# A nanobody interface with an Spx/MgsR family regulator

This site on a gammaproteobacterial Spx/MgsR family transcriptional regulator posed a largely polar problem. Its helices presented threonine hydroxyls, while the adjoining loops carried arginines and little hydrophobic surface. A binder had to replace the water around these groups with well-placed partners of its own.

All structures and binding effects described here came from computation rather than experiment.

Target sequence: MIKLYGIKNCDTVRKARKWLEQKGIEHTFTDYRDEPLSKSELNGWYDAVGDKLLNKRSTTWKQLSDAERSADSKDAIVGLLAQHPTLIKRPVLVKADTVHVGFSDKDYQQFF

Starting nanobody: EVQLVESGGGLVQAGGSLRLSCVASGIDDDYDKLAWYRQPPGNERDWVATIEGDKTYYADSVKGRFTVSRDNAKNTLYLQMNSLEPEDTATYYCWDDDREIWGQGTLVTVSS

Modelled complex:
Amino acid sequence: MIKLYGIKNCDTVRKARKWLEQKGIEHTFTDYRDEPLSKSELNGWYDAVGDKLLNKRSTTWKQLSDAERSADSKDAIVGLLAQHPTLIKRPVLVKADTVHVGFSDKDYQQFF
Amino acid sequence: EVQLVESGGGLVQAGGSLRLSCVASGIDDDYDKLAWYRQPPGNERDWVATIEGDKTYYADSVKGRFTVSRDNAKNTLYLQMNSLEPEDTATYYCWDDDREIWGQGTLVTVSS
């Protein structure tokens, strides 16, 4: 099963969903603003993609304290992501053992 | 598809007030997280204020002088700026944190 995660209103997420639909690829979509992710899921994603999972473009990143922004351990980063969904880079594509963040036509063509 | 259009900038004397507006065209859902940023001449774009649901957040430099608000029926974000100082001179941008889009900017010049 192909699983896509993100925030439904994000333009990049909409592009990814449209790409999958146009290719006839069956998938589920979860808006993690509506259905919060577990720390278990976030830990697995961080293990797969590391710091790529962290969205420093988010306004939430700008609002964090200096101490929070200095966090560099897995536990600290995953904690921030669990508390602040917009810190999770989107979309996240999960296909079998593969986790991919972001969307480009070129990248998605490699997976399907 | 979605555009953010700022207005209300201009020249104002120190101690004065301005209200900026940011109209979001093409919105088909509720706002989640919106922000104002500003870019002083020759400097980086700095965060100013955020509204997320009923919660508001402010940079220390504007706290007590600026108020962010929104009218969801009009898809409009506002920034009320009071007690303006020459240091507030900047191009002000609205930012949609969910969609990751900027507006075009509106210039505010505060003269002595």

Residues were numbered sequentially along each chain, not by an antibody scheme. A script chose the mutations, all in the nanobody, and each candidate was compared with the parent, the best design up to that point.

## CDR3 and the target's threonines

The first candidate combined A35L in CDR1 with D97L in CDR3, and was predicted to be very harmful. No reliable pose emerged. In the parent, A35 only grazed target T59, whereas D97 hydrogen-bonded to target S58 and T59, including the T59 backbone. Leucine could not supply those side-chain bonds, although added bulk at 35 may also have mattered.

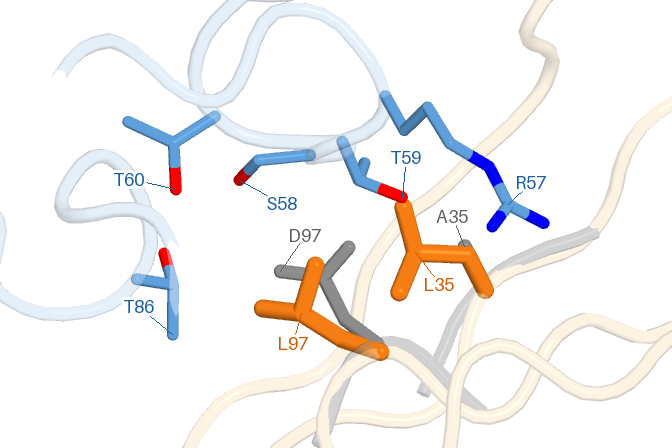
D97L and A35L, overlaid on the parent's pose near target S58, T59 and T60, with old side chains gray, new ones orange and target residues blue. Here and below, any dashes link polar atoms that lie close in one sampled model; some don't hold up in repeat predictions, and the text doesn't count them.

Pairing D32T in CDR1 with D97G was also predicted to be severely harmful, leaving the pose uncertain. D32 had only brushed target R33, so removal of the D97 side chain seemed the likelier cause.

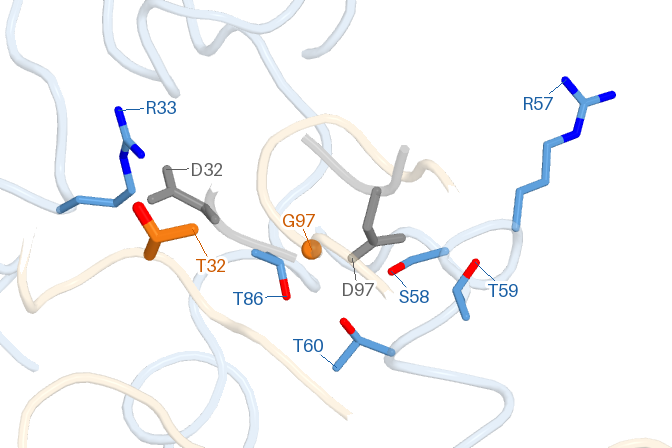
D97G and D32T beside target R33, S58 and T59.

D97S alone was predicted to do great harm and gave no dependable complex. Serine kept a polar group, but probably lacked the reach and charge needed to replace the carboxylate.

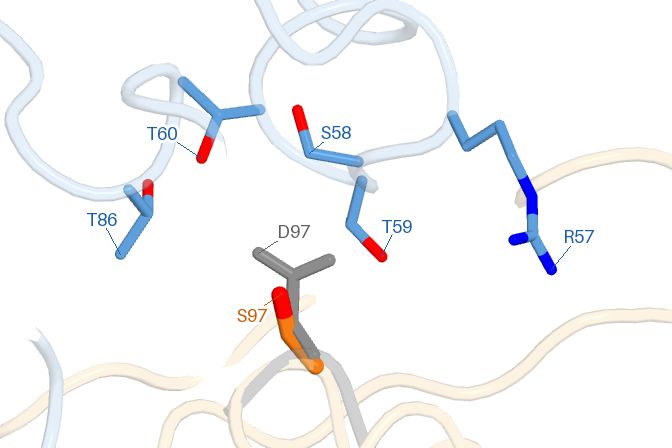
D97S near target S58, T59 and T60.

For D97M, the prediction was again strongly harmful, with docking unresolved. Methionine offered length but poor hydrogen bonding, suggesting that filling the space beside target T59 was insufficient.

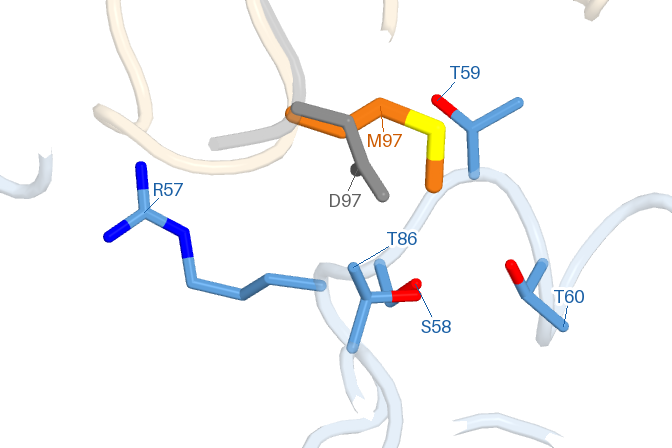
D97M, overlaid on the parent's pose near target S58, T59 and T60.

## CDR3 along the arginine-bearing loops

D32E, D98K and E100Y together were predicted to be very harmful, and no pose could be trusted. In CDR3, D98 had formed a salt bridge with target R33, and E100 another with target R90. Removing both acids and introducing lysine probably suited this basic surface poorly, though the individual effects were not separated.

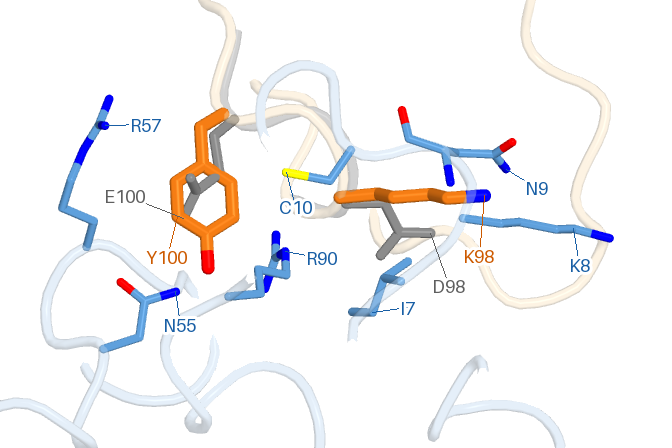
E100Y and D98K, overlaid on the parent's pose near target I7, N55, R57 and R90.

The combination of D32Y, D98G and R99Y was predicted to be deeply harmful and likewise lacked a credible pose. It removed the like-charge encounter between binder R99 and target R14, but glycine could preserve neither D98's salt bridge nor its packing against target I7. The new tyrosines may have contributed too.

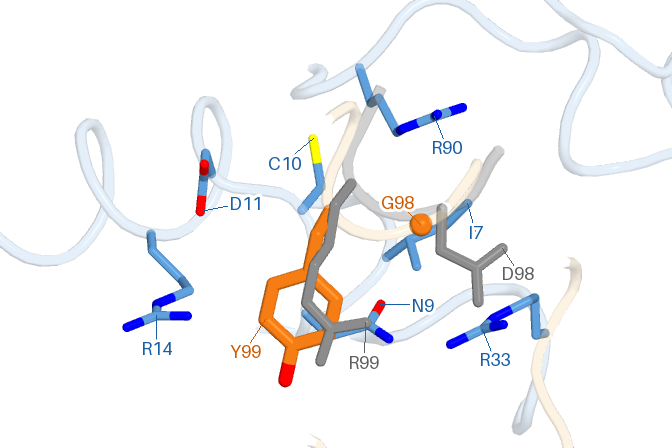
D98G and R99Y beside target I7, N9, R14 and R33.

## The target helix at T59 and T60

D97E was predicted to be very helpful, and this candidate became the parent. Glutamate retained the hydrogen bonds to target T59 and the bond from its own backbone to target R90. It also reached the side chain and backbone of target T60 and the hydroxyl of target T86. The extra methylene apparently carried the carboxylate farther into the threonine cluster at the start of the helix, where exposed backbone NH groups generally suit a negative charge.

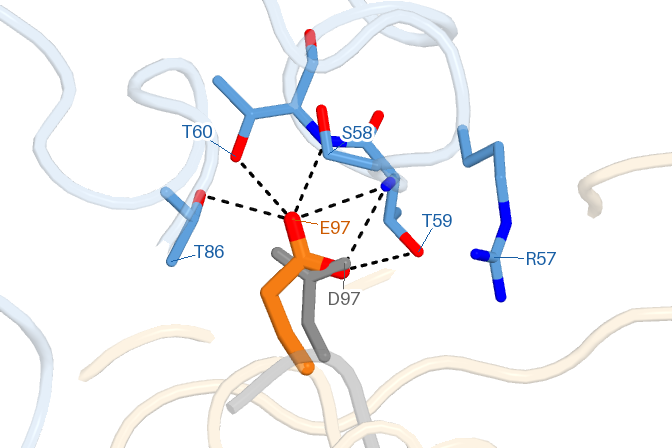
D97E among target S58, T59, T60 and T86.

## The patch around target I7 and R33

D98F with R99S was predicted to be helpful, and both were carried forward. F98 gave up the salt bridge but lay against target I7, R33 and T86. S99 removed the positive charge near target R14 and made a backbone-to-backbone hydrogen bond with target D11. In CDR1, D28 replaced D32 as a salt-bridge partner of target R33, while Y31 gained contacts with target R33 and D34. Neither mutation could be credited alone.

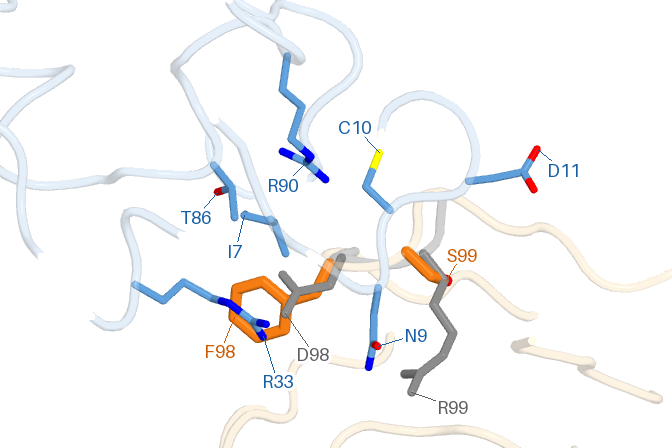
D98F and R99S near target I7, D11, R33 and T86.

Next came F98V, predicted to be highly harmful. Valine kept the backbone bond to target R90 but lost the ring's packing against target I7, R33 and T86. It probably had neither the reach to cover this patch nor the charge that had let aspartate engage it.

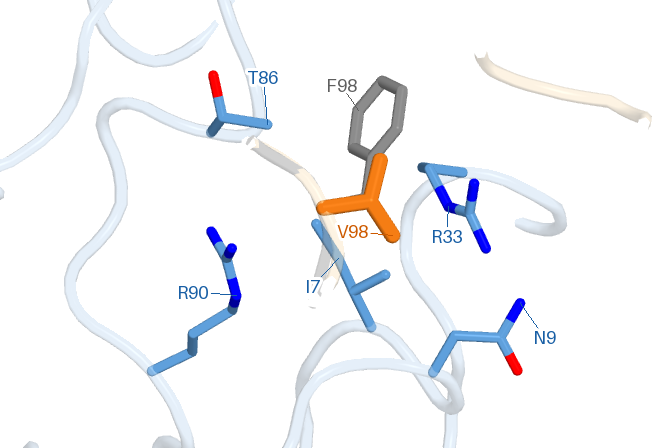
F98V beside target I7, R33, T86 and R90.

## CDR1 and neighboring CDR3 contacts

Y31S with K33R was predicted to be harmful. S31 scarcely reached target R33 and lost tyrosine's hydrogen bond to target D34. The new binder arginine bonded to target T60 and Q63, but E97 lost its bonds to target S58 and T86. The added contacts apparently did not offset these losses.

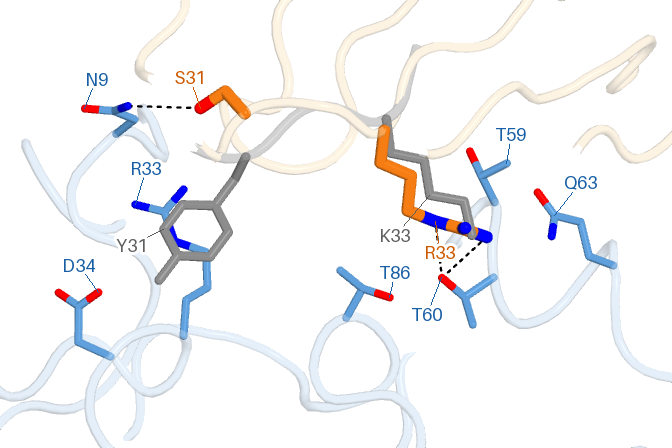
K33R and Y31S near target R33, D34, T60 and Q63.

On its own, Y31K was predicted to do harm. Lysine formed a salt bridge with target D34, yet the ring's contact with target R33 disappeared, as did binder D28's bridge to that arginine. In this parent, a new ion pair seemed a poor exchange for aromatic packing.

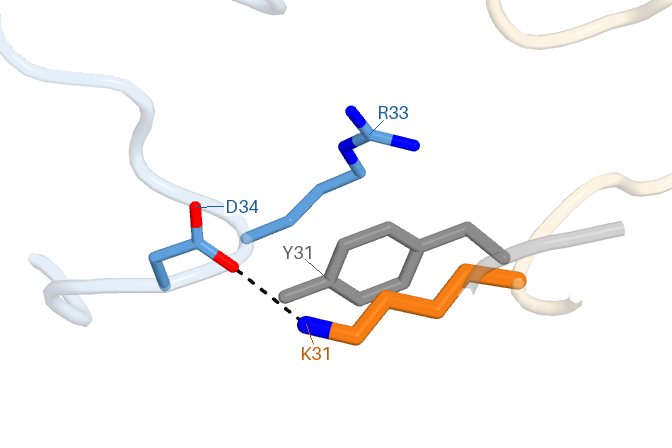
Y31K beside target R33 and D34.

A strongly harmful effect was predicted for Y31Q with F98P. Q31 made no persistent target contact, and P98 still touched target R33 but left I7 and T86. Binder D32 regained its bridge to target R33, apparently too little to replace both rings.

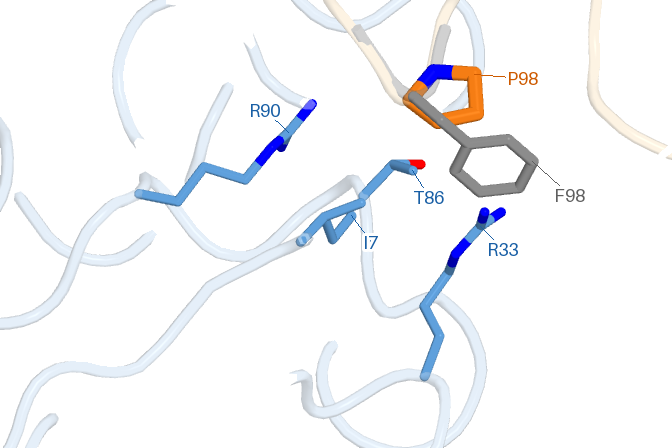
F98P near target I7, R33, T86 and R90.

## CDR3 beside target R90

E100Y, now in isolation, was predicted to be harmful. Tyrosine preserved packing against target C10 and R90 and a hydrogen bond to target N55, but forfeited salt bridges with target R57 and R90. Charge therefore appeared to matter here beyond simple contact.

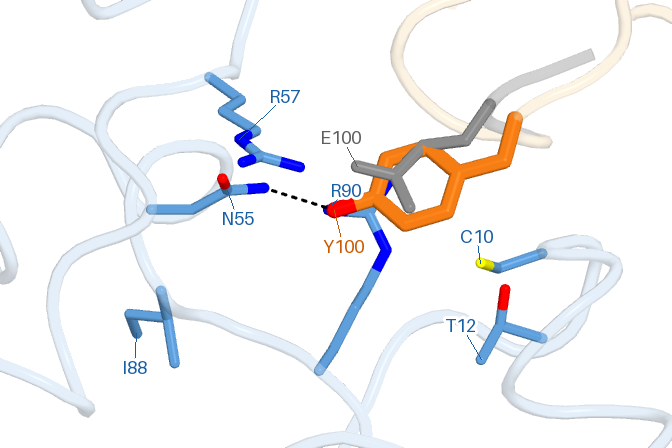
E100Y among target C10, N55, R57 and R90.

## CDR2 and the surface from target Q63 to R33

K33R, T50S and F98D were together predicted to be helpful, giving a new parent. Binder R33 rested against target T86 in place of lysine's bond to target T60. In CDR2, S50 kept threonine's hydrogen bond to target Q63, and E52 added another. The restored D98 again bridged to target R33, while E100 gained a bond to target T12. Y31 lost its contacts, suggesting that its value depended on context. Which mutation drove the gain remained unresolved.

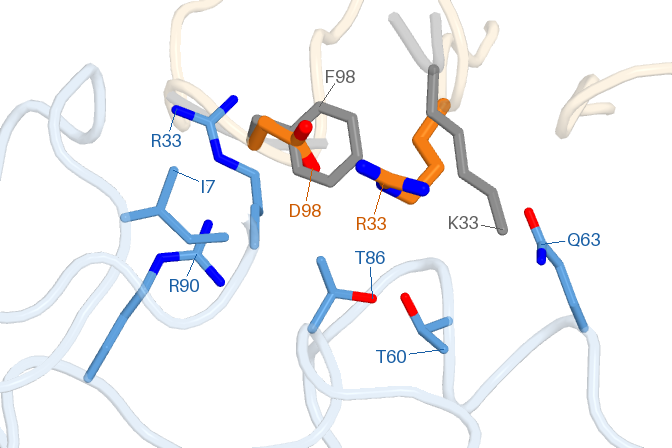
F98D and K33R near target I7, R33, T60 and T86.

The candidate carrying S50R, Y57V and D98E was predicted to be very harmful and had no convincing pose. S50 and Y57 had both engaged target Q63, so a bulky arginine and a missing ring could have disrupted that region. Lengthening the acid at 98 may also have disturbed its salt bridge, but was not tested separately.

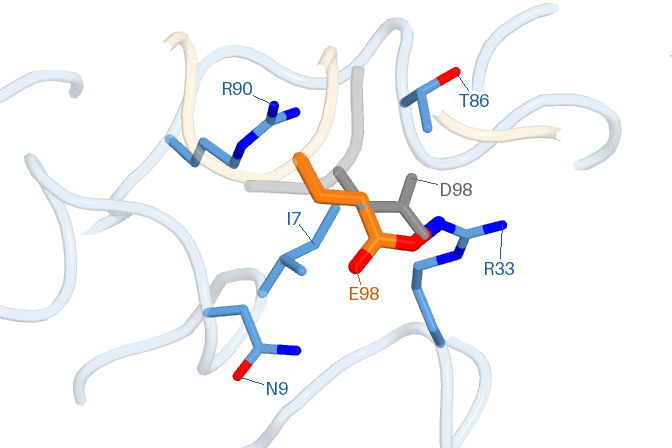
D98E near target I7, R33 and R90.

R33I with D98F was predicted to be harmless, with no clear benefit, and the parent was retained. I33 contacted target T59 instead of T86, while F98 again exchanged the salt bridge for packing across target I7, R33 and T86. These appeared to be comparable arrangements, although opposing effects could have canceled.

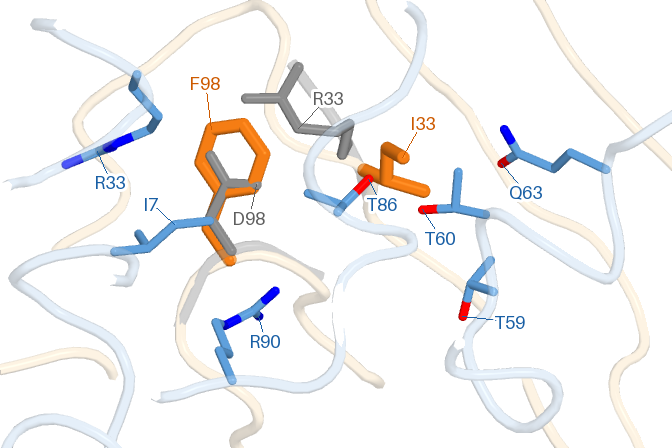
D98F and R33I beside target I7, R33, T59 and T86.

## What the target favored

The best design carried K33R, T50S, D97E and R99S. It had a confidently modeled interface and was predicted to be a large improvement over the start.

Final nanobody: EVQLVESGGGLVQAGGSLRLSCVASGIDDDYDRLAWYRQPPGNERDWVASIEGDKTYYADSVKGRFTVSRDNAKNTLYLQMNSLEPEDTATYYCWDEDSEIWGQGTLVTVSS

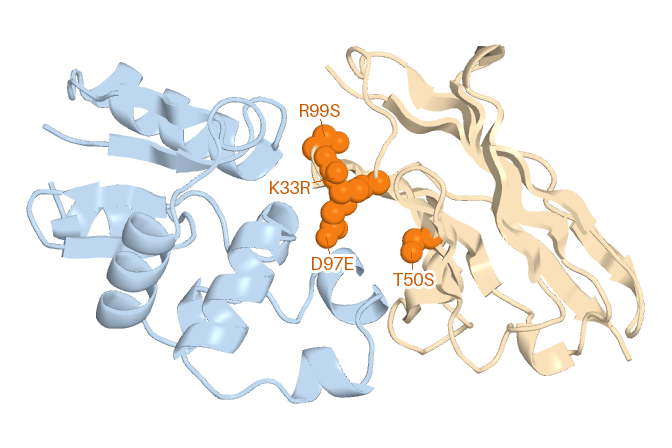
The final complex, with the target pale blue, the binder pale orange and side chains that differ from the start shown as orange spheres.

The predictions most clearly favored glutamate at binder position 97, reaching target T59 and T60, and supported keeping an acid at 100 beside target R90. Position 98 accommodated either aspartate, pairing with target R33, or phenylalanine, covering it and target I7. Serine at 99 avoided a like charge near target R14, though its benefit was never isolated. Around this core, binder Y37 and W95 hydrogen-bonded to target T59, while aromatic W47 and Y57 and polar S50 and E52 surrounded target Q63.

The predictions argued against uncharged replacements at 97, a short hydrophobic side chain at 98, loss of the charge at 100, and removal of the Y31 ring while it lay against target R33.